The target was single-strand DNA-binding protein from Pseudobutyrivibrio.

Target sequence: MLNEFRFLGRLAGDPVIAEKYTRFPLAVKQDKRGDVEVETDFFNMTCFGNTKKVVDEYLSEGKGKLVLVSGGVRNNTYEKDGEKKYEISFIVDRIDFCEKA

Starting minibinder: SSARMELYAFQLDIVRVGERNPELKEVLDRVFDLIEEAEENGEPLQPVLEAARQMEVESPEAREEFQRIVEKFREVIARMEAMA

Modelled complex:
């Protein structure tokens, strides 16, 4: 089954580096339509393994950097106060740097 | 790929379980690390599954939860092999 996302965006903040994963907020601008103001969506990216190593090494102070991020989207289901809750995770498979030094 | 994404989803799941269940954190971290080592070395995951089956958990309740997680891991491996 197809499950992919691909976002072109800028890091909205420096990554938060944890032991097993790294997360970073990605700001994705919507396409401009006529005179409508551009809106920005923010998505939290989750990285493991090799993608974590890349982010930790090259994007640790990466706020503002332009990247192309792709991967898959997963639900995490858990219980809180007797109710099932859902958390949407964007799990990174590939990061391409879009700017040169 | 879809196979790698199945594995990442499992890894995220066990990290989250360990964050919420201190009795399982140590064994789940070991499973996580073995998965990453196998992936880094291009090695199969079946030995990791067997190692997980041998791990000890003190609490009967936590042991049951861990056993369910290990069975889920087996199912993930089976799905990944079906994609090959």

All structures and binding effects here were computed, not measured, and could be mistaken.

## Positions 5 and 16

With Met5 to Thr and Arg16 to Asn, the mutant was predicted to bind far more strongly than the starting design, and it became the running best. Both sat on the binder's first helix. Met5 had rested against the target's Gly71, Gly72 and Ile91; the smaller threonine kept Gly72 and hydrogen-bonded to Asp93, as binder Ser2 and Arg4 now did too. Arg16 had paired with target Glu87 but lay near the like-charged Arg23, whereas asparagine only grazed Asn76. Better anchoring and relief of repulsion may both have helped.

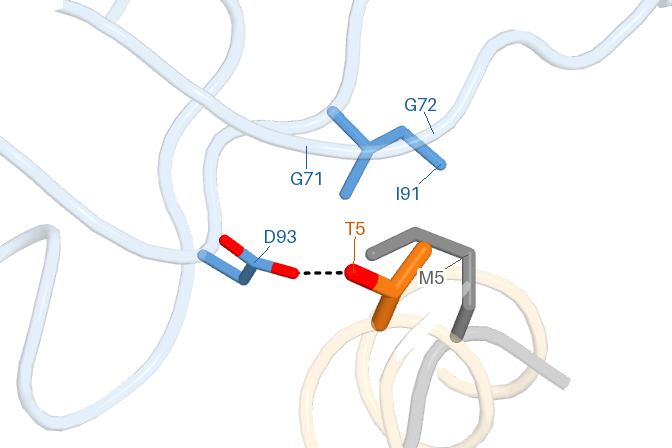
Met5 to Thr near target Gly71, Gly72, Ile91 and Asp93, with the old side chain gray, the new one orange and target residues blue. These views use one predicted model apiece and draw its polar contacts as dashes; only those that persist from model to model count as bonds in the text.

## Positions 11 and 39

The computed effect of Gln11 to Arg and Glu39 to Arg was to weaken binding greatly. Gln11 had lain against the target's Phe48, and Glu39, on the binder's second helix, had hydrogen-bonded to the backbone of target Asn50. The mutant had no reliable placement on the target, so its contacts could not show which arginine was responsible.

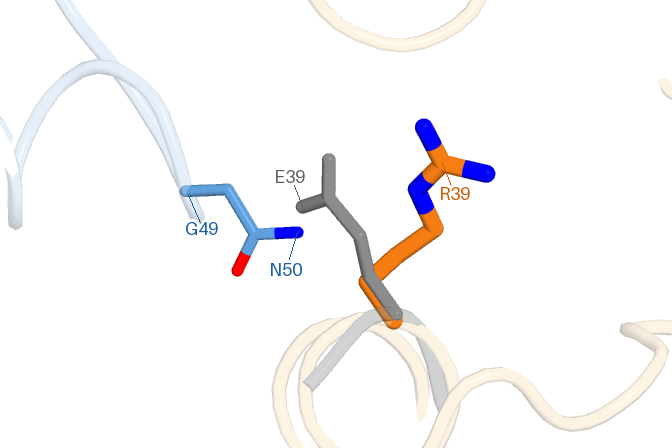
Glu39 to Arg, laid onto the earlier design's pose, beside target Gly49 and Asn50.

## Positions 2 and 8

Given Ser2 to His and Tyr8 to Trp, the mutant was expected to fall far short of the running best. Ser2, in the binder's opening loop, had hydrogen-bonded to target Asp93. Tyr8 had nestled against the target's Phe48, Gly49 and Ile91 while bonding to the Asn50 backbone. No dependable pose emerged; tryptophan, bulkier and without a hydroxyl, may have fitted poorly.

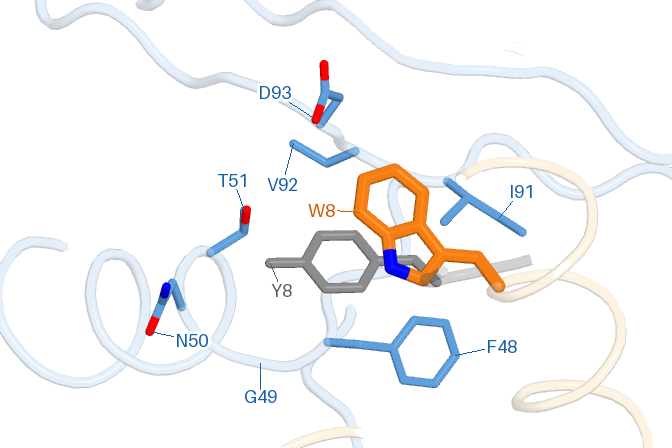
Tyr8 to Trp among target Phe48, Gly49, Asn50 and Ile91.

## Positions 11 and 12

The form carrying Gln11 to Val and Leu12 to Tyr performed worse than the running best in the prediction. Valine still met the target's Phe48. Tyrosine gave up leucine's contact with target Ile91, but kept Phe48, reached Thr46, Asn76 and Ser89, and hydrogen-bonded to Arg23. Meanwhile, binder Tyr8 lost its hold on target Gly49 and Asn50, which may have outweighed those gains.

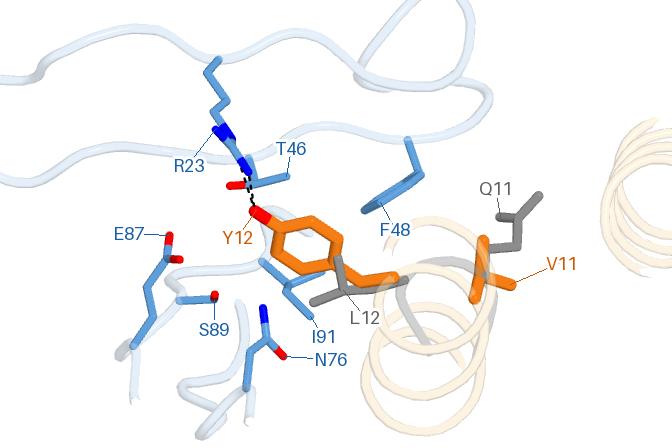
Leu12 to Tyr and Gln11 to Val near target Arg23, Phe48, Ser89 and Ile91.

## Positions 4, 8, 12 and 16

Next came Arg4 to Ile, Tyr8 to Met, Leu12 to Tyr and Asn16 to Lys, a mutant predicted to bind far less strongly than the running best. It could not be placed with confidence. Isoleucine could not supply Arg4's side-chain hydrogen bond to the backbone of target Asp93, and methionine lacked Tyr8's ring and hydroxyl, but the four effects could not be separated.

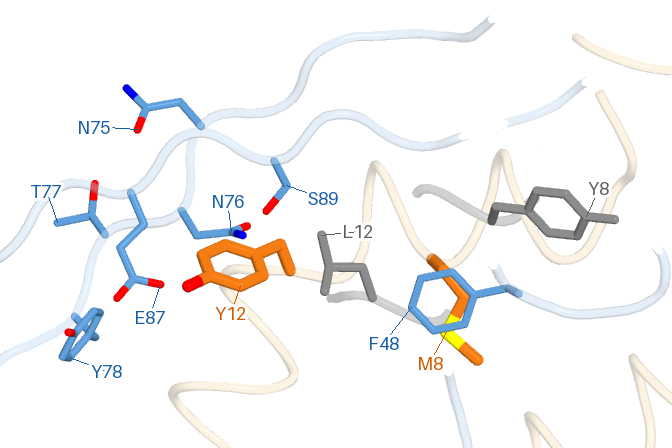
Leu12 to Tyr and Tyr8 to Met, laid onto the earlier design's pose, near target Phe48, Asn76 and Ser89.

## Positions 2, 8, 36 and 39

Together, Ser2 to Arg, Tyr8 to Ile, Glu36 to Arg and Glu39 to Arg sharply weakened predicted binding, leaving no trustworthy pose. Glu36 had only brushed the target, but Ser2 had bonded to its Asp93, and both Tyr8 and Glu39 to its Asn50 backbone. Replacing both partners of that loop residue plausibly cost the binder an anchor.

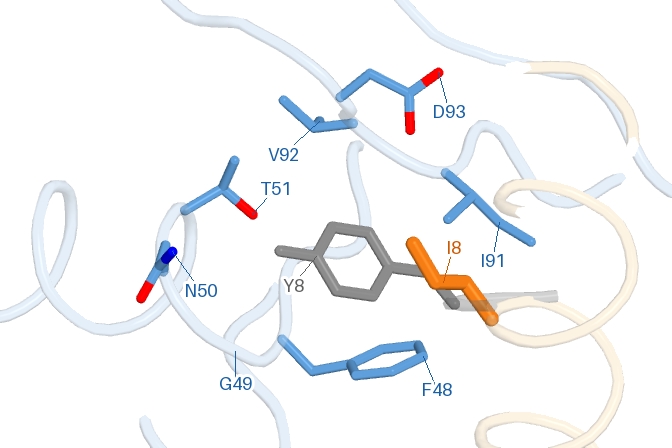
Tyr8 to Ile among target Phe48, Gly49, Asn50 and Ile91.

## Positions 8 and 11

With Tyr8 to Asp and Gln11 to Leu, binding was expected to fall short of the running best. Leucine kept the contact with target Phe48. The short aspartate still touched Phe48 and Ile91, but no longer Gly49 or Asn50, and its charge probably suited those nonpolar neighbours poorly. Binder Arg4 also let go of target Asp93.

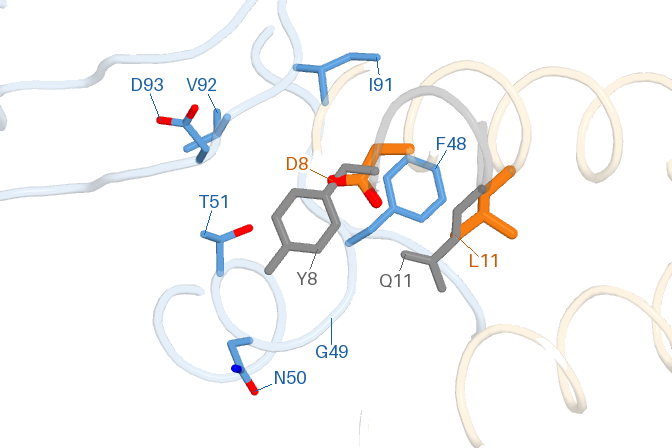
Tyr8 to Asp and Gln11 to Leu near target Phe48, Asn50 and Ile91.

## Positions 12 and 39

Against the target, the Leu12 to Phe and Glu39 to Met form was modelled as far worse than the running best. Phenylalanine stayed on the target's Phe48 and exchanged Ile91 for Ser89. Methionine, lacking glutamate's carboxylate, lost target Asn50 altogether. Binder Ser2 and Thr5 also lost their hydrogen bonds to target Asp93, and new salt bridges from binder Arg4 and Glu6 apparently did not compensate.

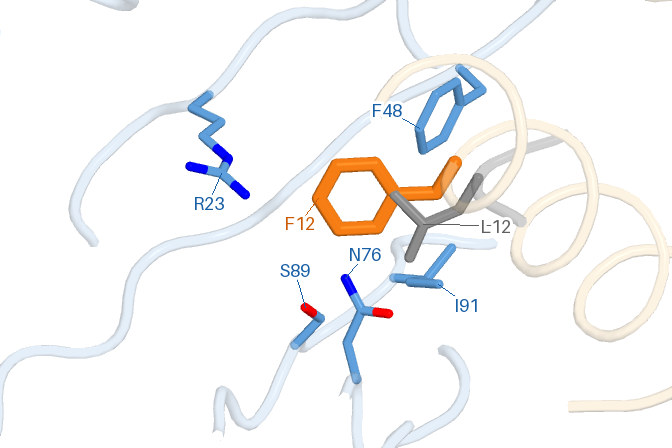
Leu12 to Phe near target Phe48, Ser89 and Ile91.

## Positions 2 and 8

The Ser2 to Ala and Tyr8 to Met mutant was predicted to bind far less strongly than the running best, with no settled pose. Each replacement removed a hydroxyl from a residue that had hydrogen-bonded to the target, at Asp93 and Asn50 respectively. Nonpolar packing alone seemed an inadequate substitute.

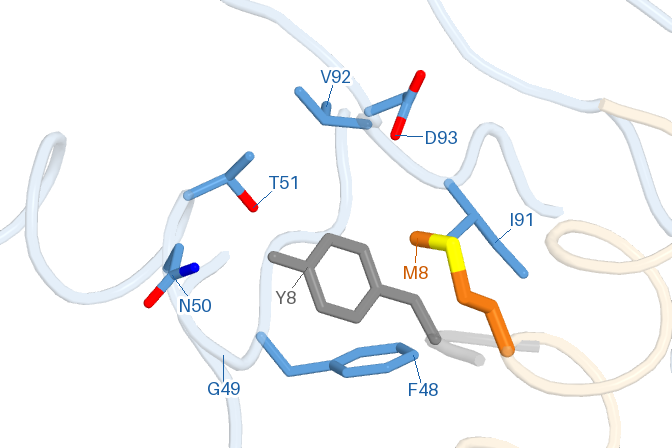
Tyr8 to Met among target Phe48, Gly49, Asn50 and Ile91.

## Positions 12 and 17

What Leu12 to Glu and Val17 to Ala did to predicted binding was strengthen it, and this mutant became the running best. Glutamate kept leucine's contact with target Phe48 while adding a salt bridge to Arg23 and a hydrogen bond to Ser89. It left target Ile91, which binder Thr5 picked up. Position 17 had no lasting target contact either way, so the charge pair, which neither tyrosine nor phenylalanine could offer, was the likelier explanation, though it was not tested alone.

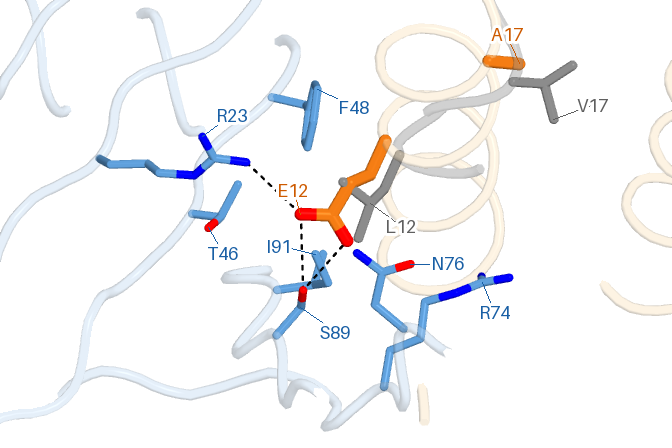
Leu12 to Glu and Val17 to Ala, with target Arg23, Phe48, Ser89 and Ile91.

## Positions 13 and 39

Given Asp13 to Ala and Glu39 to Ile, the mutant was expected to trail the running best by a wide margin. Asp13 had formed a salt bridge with target Arg74, and Glu39 had held target Asn50; neither nonpolar successor kept a steady contact. Binder Tyr8 also lost its bond to Asn50, and binder Asp29 its salt bridge to target Lys20, suggesting a broader loosening.

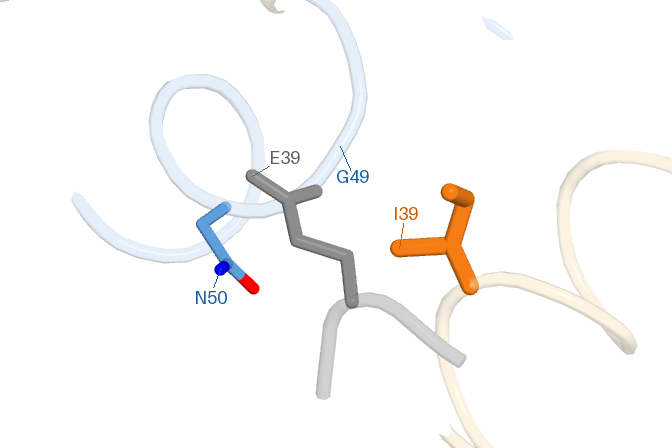
Glu39 to Ile beside target Gly49 and Asn50.

## Positions 8 and 11

The form with Tyr8 to Asp and Gln11 to Glu performed far worse than the running best in the calculation, and no convincing pose was found. Both original residues had lain on the target's Phe48. With binder Glu12 already present, the replacements would have crowded negative charges around that nonpolar ring, which was probably unfavorable.

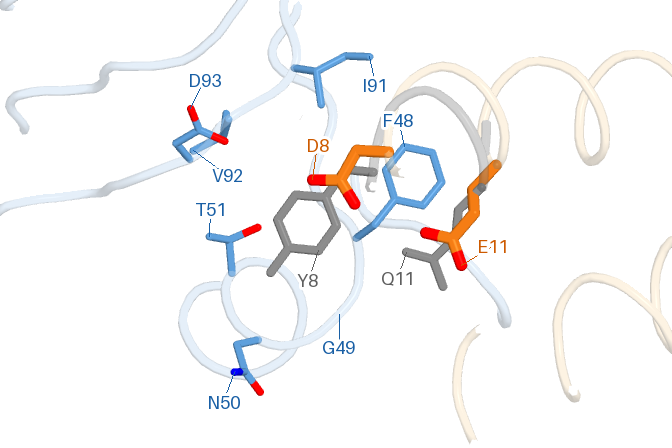
Tyr8 to Asp and Gln11 to Glu near target Phe48, Asn50 and Ile91.

## Positions 4, 11, 39 and 40

Combining Arg4 to Leu, Gln11 to Asp, Glu39 to Gln and Glu40 to Lys gave far weaker predicted binding than the running best. Aspartate still touched target Phe48, but the other three positions lost their respective target partners, Asp93, Asn50 and Lys53. Lysine at 40 brought a like charge where glutamate had made a salt bridge. Even the similarly shaped glutamine did not preserve Glu39's contacts in this company.

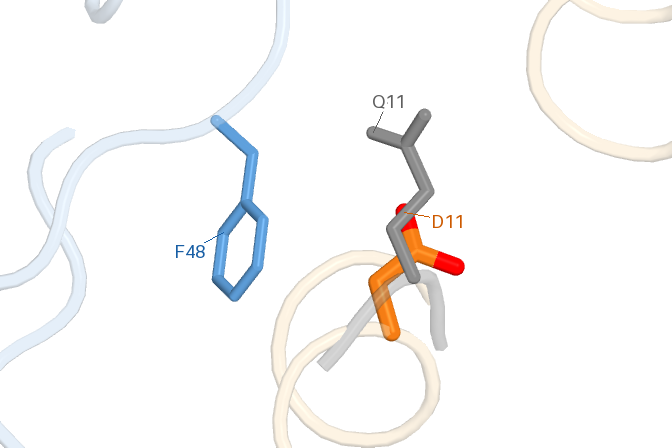
Gln11 to Asp beside target Phe48.

## Positions 33 and 36

The effect of Asp33 to Glu and Glu36 to Tyr was to leave predicted binding about as it was, so the running best stayed. On the binder's second helix, position 33 lost its salt bridge to target Lys20. Tyrosine at 36 settled against target Gly49 and Lys53, where glutamate had hardly engaged the surface. The loss and the gain may have cancelled.

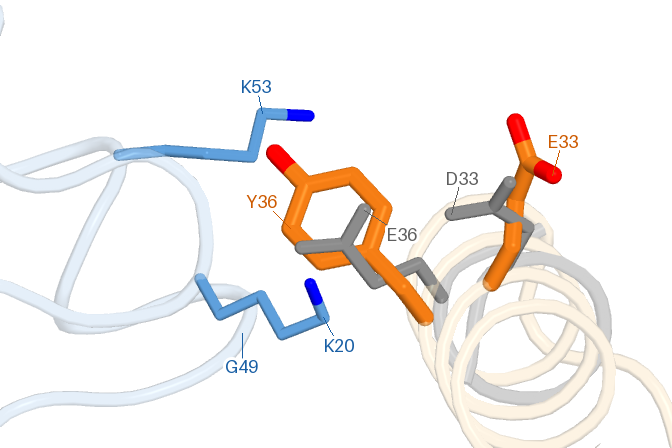
Glu36 to Tyr and Asp33 to Glu near target Lys20, Gly49 and Lys53.

## Positions 11, 40, 56 and 64

With Gln11 to Met, Glu40 to Tyr, Glu56 to Arg and Glu64 to Arg, the mutant was expected to surpass the running best, and it took over that role. Methionine offered target Phe48 a flexible, nonpolar partner. Tyrosine traded a salt bridge with target Lys53 for packing against it, plausibly along the lysine's hydrocarbon stem, and binder Glu39 added a bond to target Asn50 through its own backbone. Positions 56 and 64 made no steady target contact, though they changed the overall charge. No single replacement could be credited.

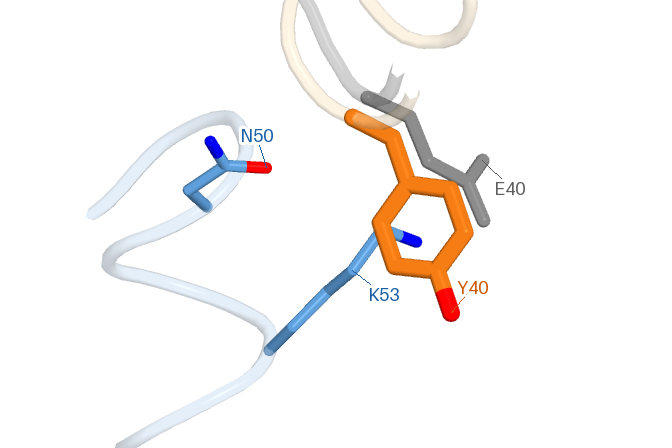
Glu40 to Tyr near target Asn50 and Lys53.

## Positions 9 and 12

Against the target, the Ala9 to Pro and Glu12 to Tyr form was predicted to perform far worse than the running best, and its placement was unreliable. Ala9 had touched target Arg74, and proline probably distorted the binder's first helix there. Tyrosine also removed the carboxylate that had paired with target Arg23 and hydrogen-bonded to Asn76 and Ser89.

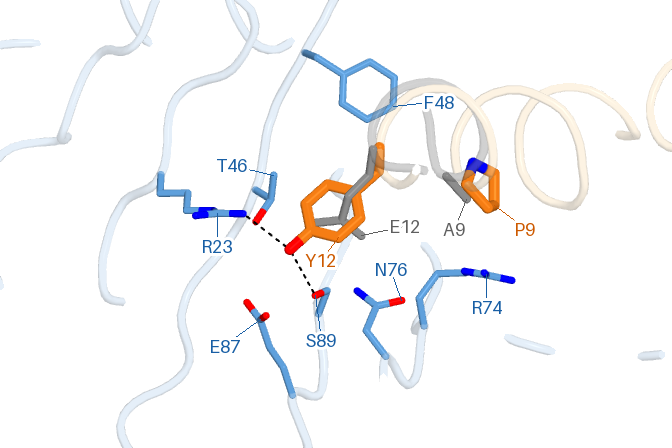
Glu12 to Tyr and Ala9 to Pro near target Arg23, Arg74, Asn76 and Ser89.

## Positions 16 and 33

The Asn16 to Tyr and Asp33 to Gln mutant was predicted to bind about as strongly as the running best, and was not kept. Asn16 had by then been hydrogen-bonding to target Asn76 and touching Tyr78; tyrosine bonded to Arg23 instead. Position 33 lost only a marginal contact with target Lys20, while binder Glu12 and Asp13 gained salt bridges to target Arg74. The exchanges seemed to balance.

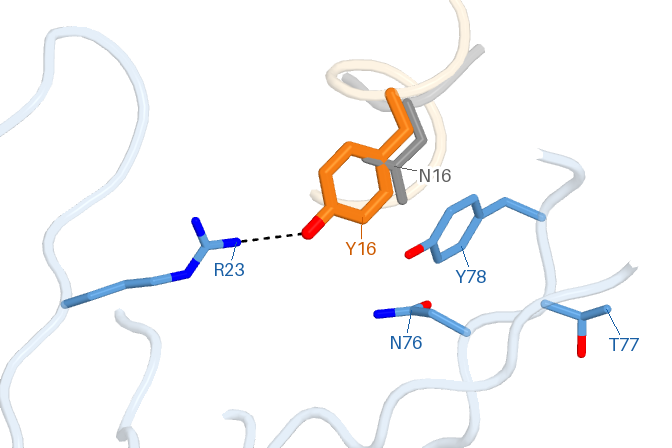
Asn16 to Tyr near target Arg23, Asn76 and Tyr78.

## Positions 5 and 32

Thr5 to Tyr and Phe32 to Arg greatly weakened computed binding and left no credible pose. Thr5 had fitted against the target's Gly72 and Ile91 while bonding to Asp93, a space perhaps too tight for tyrosine. Phe32 had lain against target Lys20 and Phe48, so arginine would have removed aromatic packing and brought a positive charge toward the lysine.

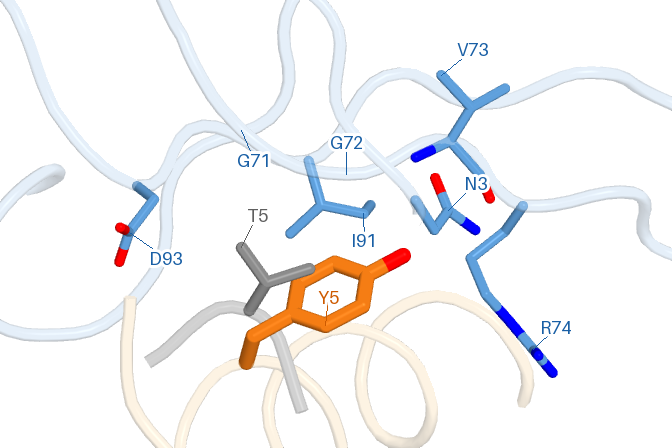
Thr5 to Tyr near target Gly72, Ile91 and Asp93.

## The design and its target

The best design overall carried Met5 to Thr, Gln11 to Met, Leu12 to Glu, Arg16 to Asn, Val17 to Ala, Glu40 to Tyr, Glu56 to Arg and Glu64 to Arg. It was predicted to bind far better than the start, with a confidently modelled interface.

Final sequence: SSARTELYAFMEDIVNAGERNPELKEVLDRVFDLIEEAEYNGEPLQPVLEAARQMRVESPEARREFQRIVEKFREVIARMEAMA

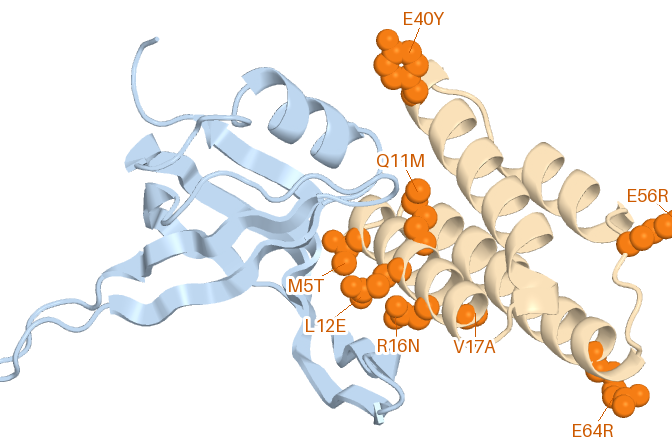
The final complex, with the target pale blue, the binder pale orange and the side chains that differ from the start shown as orange spheres.

Since replacements always came in groups, the preferences at single positions remained inferences. The predictions favored aromatic and nonpolar cover for the target's Phe48, supplied by binder Tyr8, Met11 and Phe32. They favored holding target Asn50 with binder Tyr8 and Glu39, as every mutant that replaced either fared worse. Around target Asp93, they favored hydrogen-bond donors: a small serine at binder position 2, arginine at 4 and a compact threonine at 5.

Binder position 12 did best with an acid facing target Arg23, and neutral polar residues suited position 16. At position 40, tyrosine against target Lys53 was a workable alternative to a salt bridge, while positions 33 and 36 appeared tolerant.

The predictions argued against bulky rings at binder positions 5 and 12, acids at 8 and 11, proline within the first helix, and positive charges facing the target's Lys20, Arg23 or Lys53. Above all, they favored keeping the hydrogen bonds to target Asn50 and Asp93 while improving the fit around Phe48 and Arg23.